User: The target is a threonine/serine exporter family protein from Enterocloster aldenensis, possibly just one domain of it. The binder is a nanobody, numbered sequentially along its chain rather than by an antibody scheme.

Target: MEVSRYLDLFVDIGQAMLEAGAGIHRVEDTIYRLCGAYGLGRADIFAIRSLILVTIREDTGKSYTDSRRIYGIGTNMARLEELNALSRYICRERPEAAEIDSEKGRMRGEEDEGKI

Starting nanobody: QVQLVESGGGPVEAGGSLRLSCAASGRTKSIIFMAWFRQAPGKEREFLSVLNWVLNTTSIADSVKGRFTMSRDPAKITVYLQMNGLKPEDTAVYYCAATTPDNFGWRSDPSAYSDWGQGTQVTVSS

In silico complex, binder last:
Amino acid sequence: MEVSRYLDLFVDIGQAMLEAGAGIHRVEDTIYRLCGAYGLGRADIFAIRSLILVTIREDTGKSYTDSRRIYGIGTNMARLEELNALSRYICRERPEAAEIDSEKGRMRGEEDEGKI
Amino acid sequence: QVQLVESGGGPVEAGGSLRLSCAASGRTKSIIFMAWFRQAPGKEREFLSVLNWVLNTTSIADSVKGRFTMSRDPAKITVYLQMNGLKPEDTAVYYCAATTPDNFGWRSDPSAYSDWGQGTQVTVSS
Repeated sequence: MEVSRYLDLFVDIGQAMLEAGAGIHRVEDTIYRLCGAYGLGRADIFAIRSLILVTIREDTGKSYTDSRRIYGIGTNMARLEELNALSRYICRERPEAAEIDSEKGRMRGEEDEGKI
Repeated sequence: QVQLVESGGGPVEAGGSLRLSCAASGRTKSIIFMAWFRQAPGKEREFLSVLNWVLNTTSIADSVKGRFTMSRDPAKITVYLQMNGLKPEDTAVYYCAATTPDNFGWRSDPSAYSDWGQGTQVTVSS
């Protein structure tokens, strides 16, 4: 389902930001704006250091929920800047889910290679 | 600052069909939803249908479900309302509306939409 797929991708971004050391409020704002850019529905977002929980409610009454257990938080300013830039790009250009998946894969690959 | 222009209205006999068009121009990349409303004389504006422009999904009001369908042409930045089985009760001014990312109101509520067309008259005769 398209709503569930986009929600999953956006929570992935928020999780990566939190793990890179973003503040809780910033993570919640980023997910909120991503959901709004695609018109997914009314989003309720709750984040703490150990958990991200998001519920989308559509006008039809259908709802979607995604949650992520967070196991570790570090500090990676370069990663955080990349994630911020990605979120702005997605909100502006509204790419298809496959492109967002590709960018996430590229960023994950670069992170692994850069840890030499 | 999206400009919306409706067309395709006019007189039609009961049981007939019309296709309305709404072409968008201006800052169209910011559009999230486009919707159709209508207003009969002496009545409040009635929600008919909405299209999520980003996801290409549609929803239609129960009152016209099965008779009206909404679609789009992304190349022309245009939405359509196909109206079949028209009845005299369908006589109204038909409006196109659009909203942007900053507006998350209920999709069936006219106040959720920031940009409106001038309307096109549909008159269904017996």

Where does it sit?

Reply: The site spans the target's helical residues Tyr6, Tyr32 and Gly36 to Tyr38, the loop at Gly39 and the strands beyond it, plus Asp59 and Arg94 in other loops. All structures and binding changes here are computed predictions, not lab measurements. Each design is compared with its parent, the best design so far.

User: The binder's Arg107, in CDR3, rests on target Asp59 and hydrogen-bonds to it through the backbone. Briefly: Arg107Pro and binding?

Reply: The prediction improves, and this becomes the parent. Pro107 still rests on Asp59, binder Ser108 takes up a backbone hydrogen bond to it, and binder Trp106 gains contact with target Arg57 and Glu58. Proline's rigid ring may hold the loop in a shape that suits its neighbors.

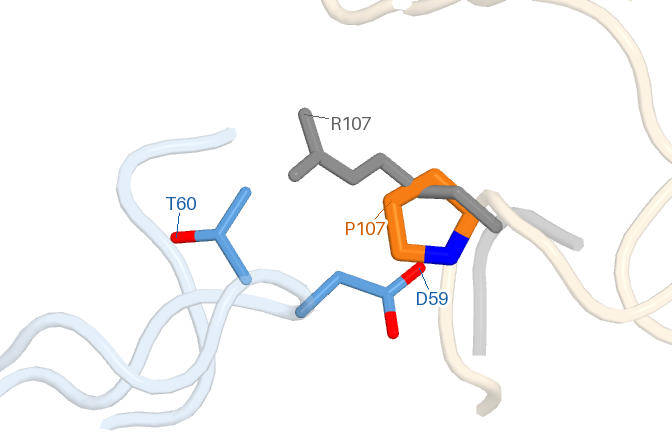
Arg107Pro beside target Asp59 and Thr60, with the old side chain gray, the new one orange and target residues blue. Here and below, any dashes link polar atoms that lie close in one sampled model; the text counts only contacts that most of the models share.

User: Binder Lys29 makes a backbone hydrogen bond to target Arg94, and binder Val54 lies against target Tyr38 and Arg94. Which direction does binding move with Lys29Asp/Val54Phe?

Reply: Sharply downward in the prediction, so the parent stays. Asp29 keeps the backbone bond, but Phe54 touches only Arg94. The ring may be too large to fit where valine does, though either edit could be responsible.

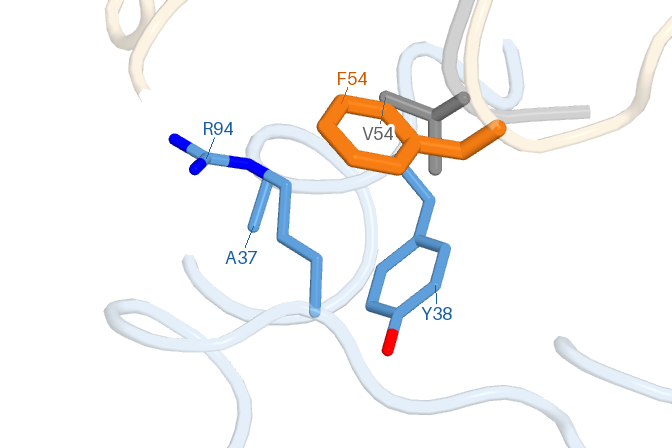
Val54Phe with target Ala37, Tyr38 and Arg94.

User: Binder Ser108 hydrogen-bonds to target Asp59 through both backbone and side chain. Is Ser108Tyr better, worse or the same as the parent?

Reply: Worse, as modelled, and it is dropped. Tyr108 leans on Asp59 but makes neither bond. Serine's hydroxyl sits close to the backbone, which probably lets both engage the carboxylate; tyrosine's is much farther out.

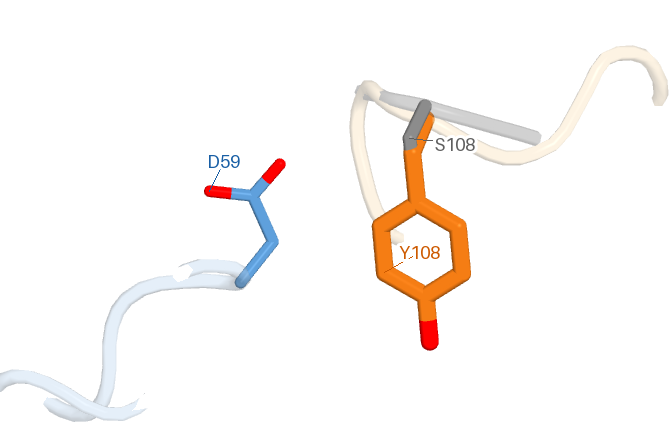
Ser108Tyr next to target Asp59.

User: Binder Ile31 only grazes target Arg94, while Trp106 spreads over target Arg42, Arg57, Glu58 and Asp59. What happens to binding with Ile31Pro/Trp106Leu?

Reply: It is predicted to fall steeply, so neither edit is kept. Pro31 still grazes Arg94, but Leu106 merely brushes Asp59. Binder Lys29 trades its bond to Arg94 for one to the backbone of target Arg92, and binder Leu55 reaches target Leu40. Losing the broad indole surface is a plausible cause, although proline may also disturb CDR1.

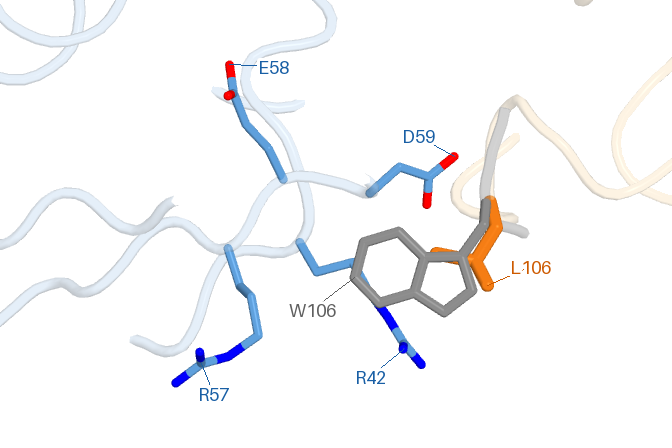
Trp106Leu with target Arg42, Arg57, Glu58 and Asp59.

User: Back to binder Ser108 and its hydrogen bonds to target Asp59. Briefly: Ser108Gly?

Reply: It impairs predicted binding, and serine stays. Gly108 makes no lasting contact, and binder Trp106 comes away from target Arg42, Arg57 and Glu58. Together with the tyrosine result, this suggests that serine's bonds help anchor this part of CDR3.

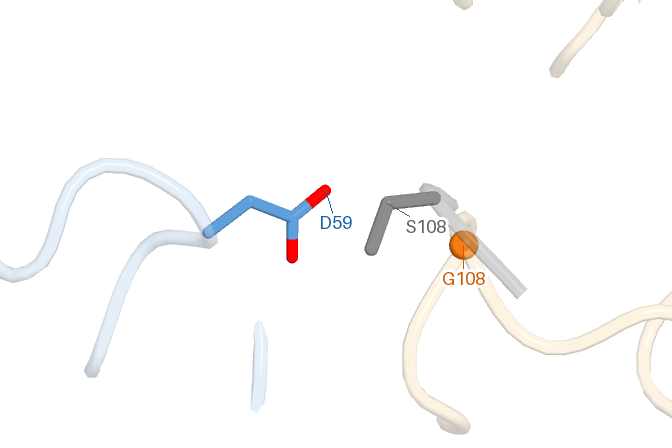
Ser108Gly next to target Asp59.

User: Binder Phe33 covers target Gly39, and binder Pro101 just skims target Arg94. Which way does binding move with Phe33Leu/Pro101Asn?

Reply: Computed binding stays about flat, and the parent is unchanged. Neither new residue keeps a steady contact. Elsewhere in the binder, Asp102 meets target Gly36, Asn103 hydrogen-bonds to target Tyr32, and Phe104 settles on Gly39. Those gains may offset the losses.

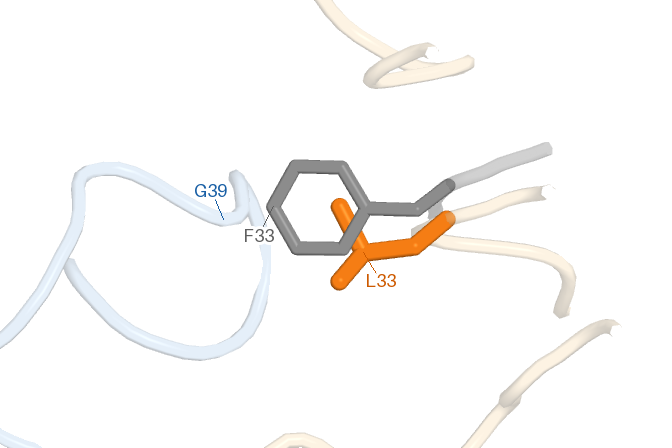
Phe33Leu near target Gly39.

User: Binder Ile32 sits against target Arg94, and binder Asn52 hydrogen-bonds to the backbone of target Tyr38 and Gly39. Is Ile32Ala/Asn52Leu better, worse or the same?

Reply: Far worse in the prediction, and it is set aside. No reliable binding arrangement emerges, so there are no new contacts to read. Leucine's side chain cannot make asparagine's hydrogen bonds, and alanine offers less surface than isoleucine; either loss could matter.

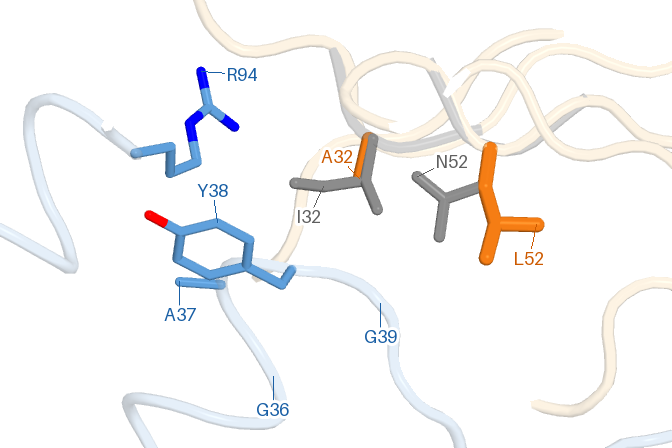
Ile32Ala/Asn52Leu laid onto the parent's pose, with target Gly36 to Gly39 and Arg94.

User: Again binder Ile32, against target Arg94, now with binder Phe104, which hardly reaches target Tyr32. What happens with Ile32Arg/Phe104Leu?

Reply: Expected binding drops a long way, and the parent stands. This nanobody cannot be placed with confidence either. Arg32 would bring a positive charge near Arg94, which might repel it, but that cannot be separated from the effect of Leu104.

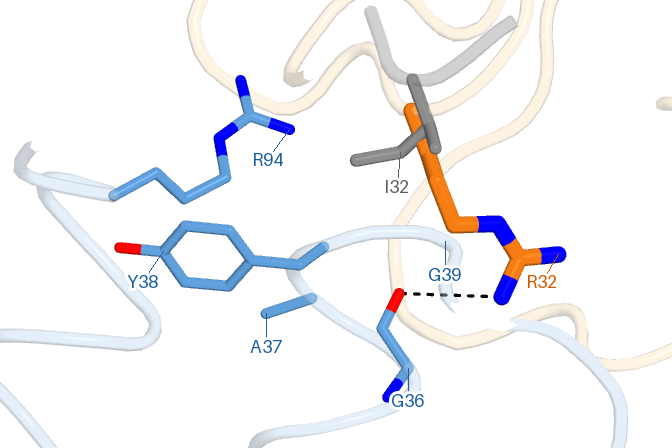
Ile32Arg with target Gly36 to Gly39 and Arg94.

User: Binder Leu55, in CDR2, rests on target Tyr6. Briefly: Leu55Phe?

Reply: It badly impairs modelled binding, so leucine stays. Phe55 touches more of the target, adding Tyr38 and Leu40 to Tyr6, yet binder Asn52 loses its bond to the backbone of target Gly39. The larger ring may nudge CDR2 out of position, so extra contact need not mean a better fit.

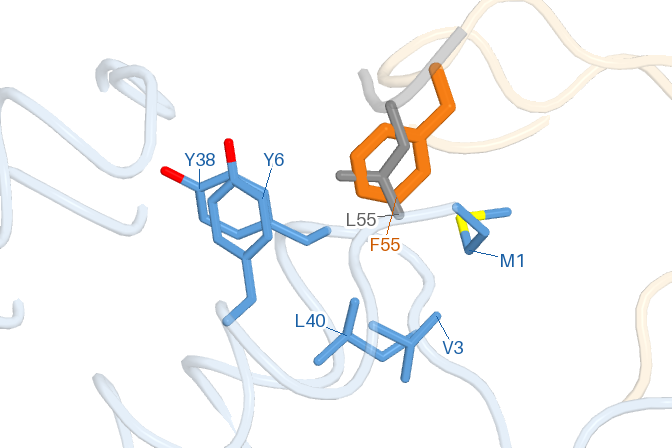
Leu55Phe among target Met1, Val3, Tyr6, Tyr38 and Leu40.

User: Binder Phe33 lies over target Gly39. Which direction does binding take with Phe33Gly?

Reply: Steeply downward, by the prediction, and the edit is discarded. Gly33 has no stable contact, and binder Phe104 moves onto target Gly39 and Gly41 without making up for it. A target glycine leaves the backbone exposed, and a flat ring probably covers it well.

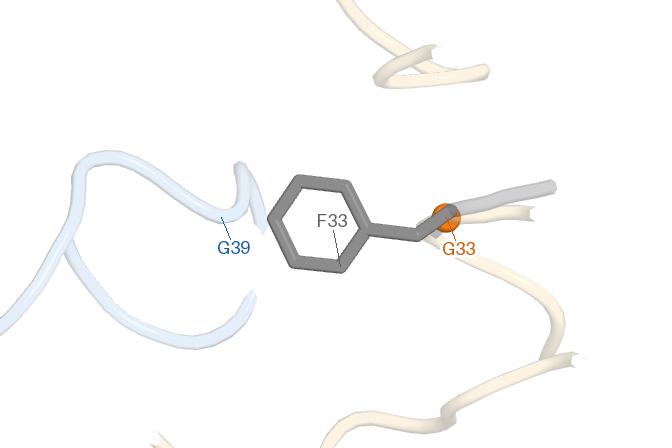
Phe33Gly near target Gly39.

User: Binder Pro101 and Phe104 only brush target Arg94 and Tyr32, respectively. Is Pro101Thr/Phe104Asn better, worse or the same?

Reply: Better, as computed, and both edits enter the new parent. Thr101 has no steady contact, but Asn104 hydrogen-bonds to Tyr32 and, through its backbone, to target Arg42. Binder Asp102 also settles on target Gly36. A small polar residue seems to suit position 104, though removing the proline may help too.

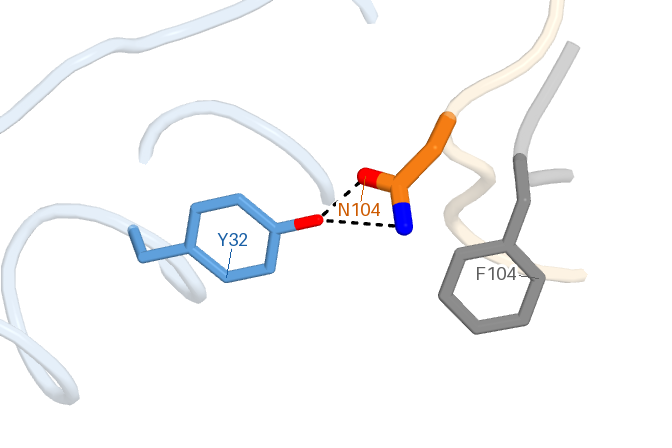
Phe104Asn beside target Tyr32.

User: Now binder Asp102 rests on target Gly36, and Asn104 bonds to target Tyr32 and Arg42. What happens with Asp102Thr/Asn104Thr?

Reply: Predicted binding goes down, so the parent stays. Thr102 remains on Gly36, but Thr104 loses hold of the target. Binder Leu55 gains target Tyr38, while binder Ser30 and Asn52 lose bonds to target Arg94 and Gly39, respectively. Threonine may lack the reach of asparagine's amide, although the paired edits leave that uncertain.

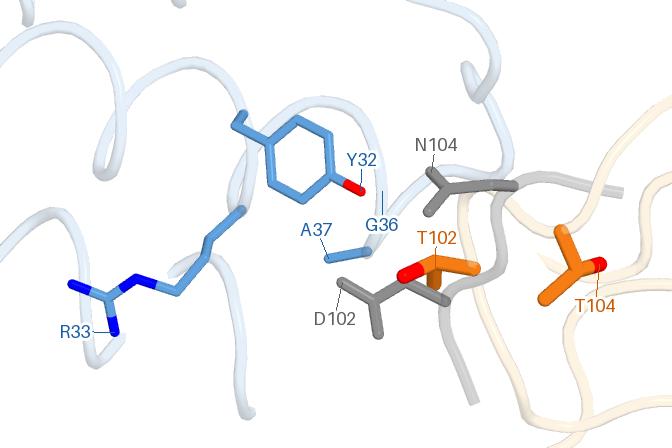
Asp102Thr/Asn104Thr with target Tyr32, Arg33, Gly36 and Ala37.

User: Binder Phe33 still covers target Gly39. Briefly: Phe33Leu by itself, on this parent?

Reply: It weakens predicted binding and is not kept. Leu33 makes no steady contact, and binder Asn104 loses its backbone bond to target Arg42. The earlier flat result came with Pro101Asn and with Phe104 covering Gly39, so that setting may have masked the cost.

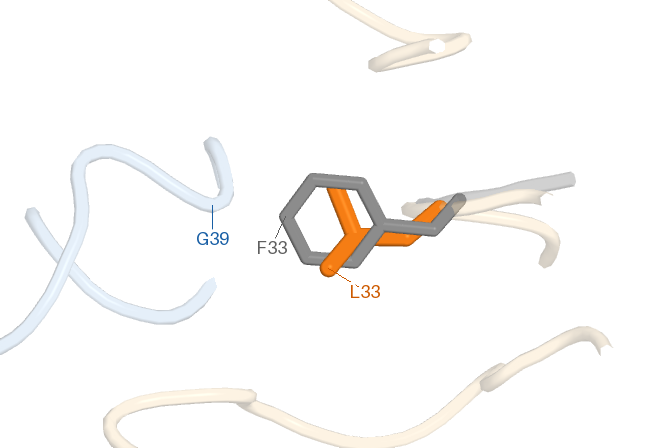
Phe33Leu on the current parent, near target Gly39.

User: Binder Asp102 sits on target Gly36. Which direction does binding move with Asp102Phe?

Reply: Upward in the prediction, making this the parent. Phe102 only grazes Gly36, while binder Asn104 gains a hydrogen bond to the backbone of target Ala43. The ring's own contacts do not explain the gain; it may act by repositioning the loop or removing a charge.

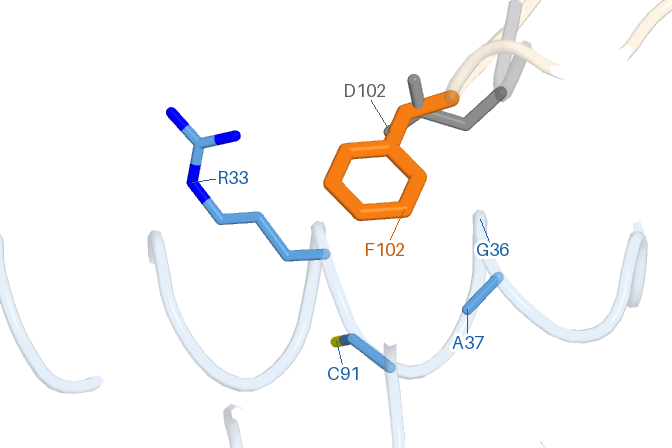
Asp102Phe with target Arg33, Gly36, Ala37 and Cys91.

User: Binder Leu55 rests on target Tyr6, and Trp106 spans target Arg42 and Arg57 to Asp59. Is Leu55Ile/Trp106Arg better, worse or the same?

Reply: Worse, as modelled, and it is dropped. Ile55 touches target Glu2, Tyr6 and Tyr38. Arg106 forms a salt bridge with Asp59 but sits near the equally positive Arg42. Binder Asn104 picks up a bond to target Tyr32 while losing Arg42 and Ala43. Repulsion and the missing indole may outweigh the salt bridge, though Ile55 could contribute.

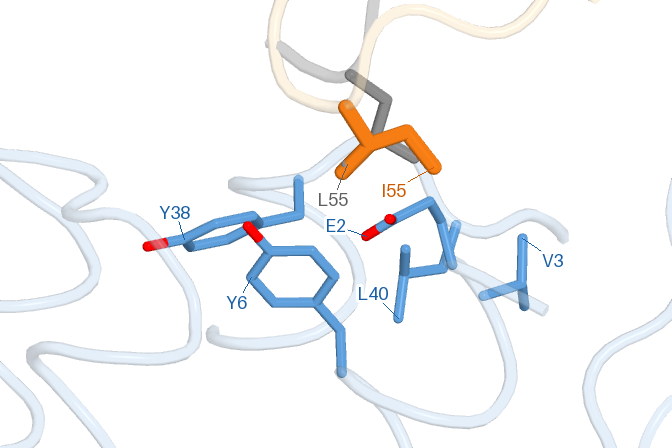
Leu55Ile among target Glu2, Val3, Tyr6, Tyr38 and Leu40.

User: Which design is best overall?

Reply: The one carrying Pro101Thr/Asp102Phe/Phe104Asn/Arg107Pro, all in CDR3. Its predicted binding is far better than the starting nanobody's, and its interface is modelled with confidence.

Final nanobody: QVQLVESGGGPVEAGGSLRLSCAASGRTKSIIFMAWFRQAPGKEREFLSVLNWVLNTTSIADSVKGRFTMSRDPAKITVYLQMNGLKPEDTAVYYCAATTTFNNGWPSDPSAYSDWGQGTQVTVSS

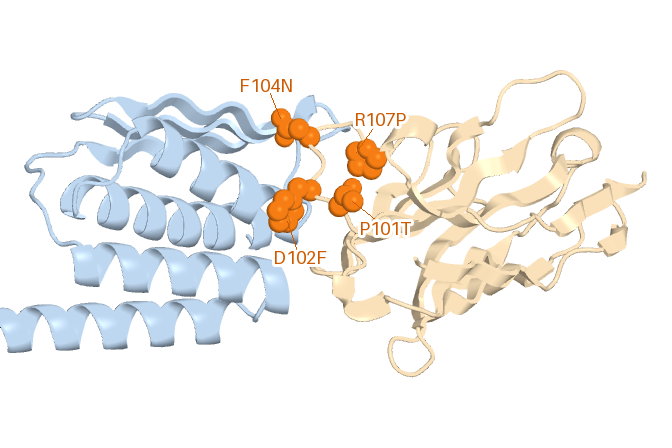
The whole final complex, with the target pale blue, the binder pale orange and side chains that differ from the start as orange spheres.

User: What does this target want from a binder?

Reply: In CDR1, the predictions favor backbone hydrogen bonds from positions 29 to 31 to target Arg94, Ile32 against target Ala37, and an aromatic ring at 33 over target Gly39. In CDR2, they favor Asn52 bonding to the backbone of target Tyr38 and Gly39, with modest aliphatic side chains beside it: Val54 on target Tyr38 and Arg94, and Leu55 on target Tyr6.

In CDR3, they favor phenylalanine over aspartate at 102, an amide at 104 beside target Arg42 and Ala43, and a broad tryptophan at 106 across target Arg42 and Arg57 to Asp59. Proline at 107 and serine's short hydroxyl at 108 complete the modelled hold on Asp59.

They disfavor shrinking binder Phe33, enlarging Leu55 or giving up Ser108's hydrogen bonds. On the weaker evidence of paired edits, they also argue against replacing binder Ile32, Asn52 or Trp106, adding bulk at 54, or putting positive charge near the target's arginines.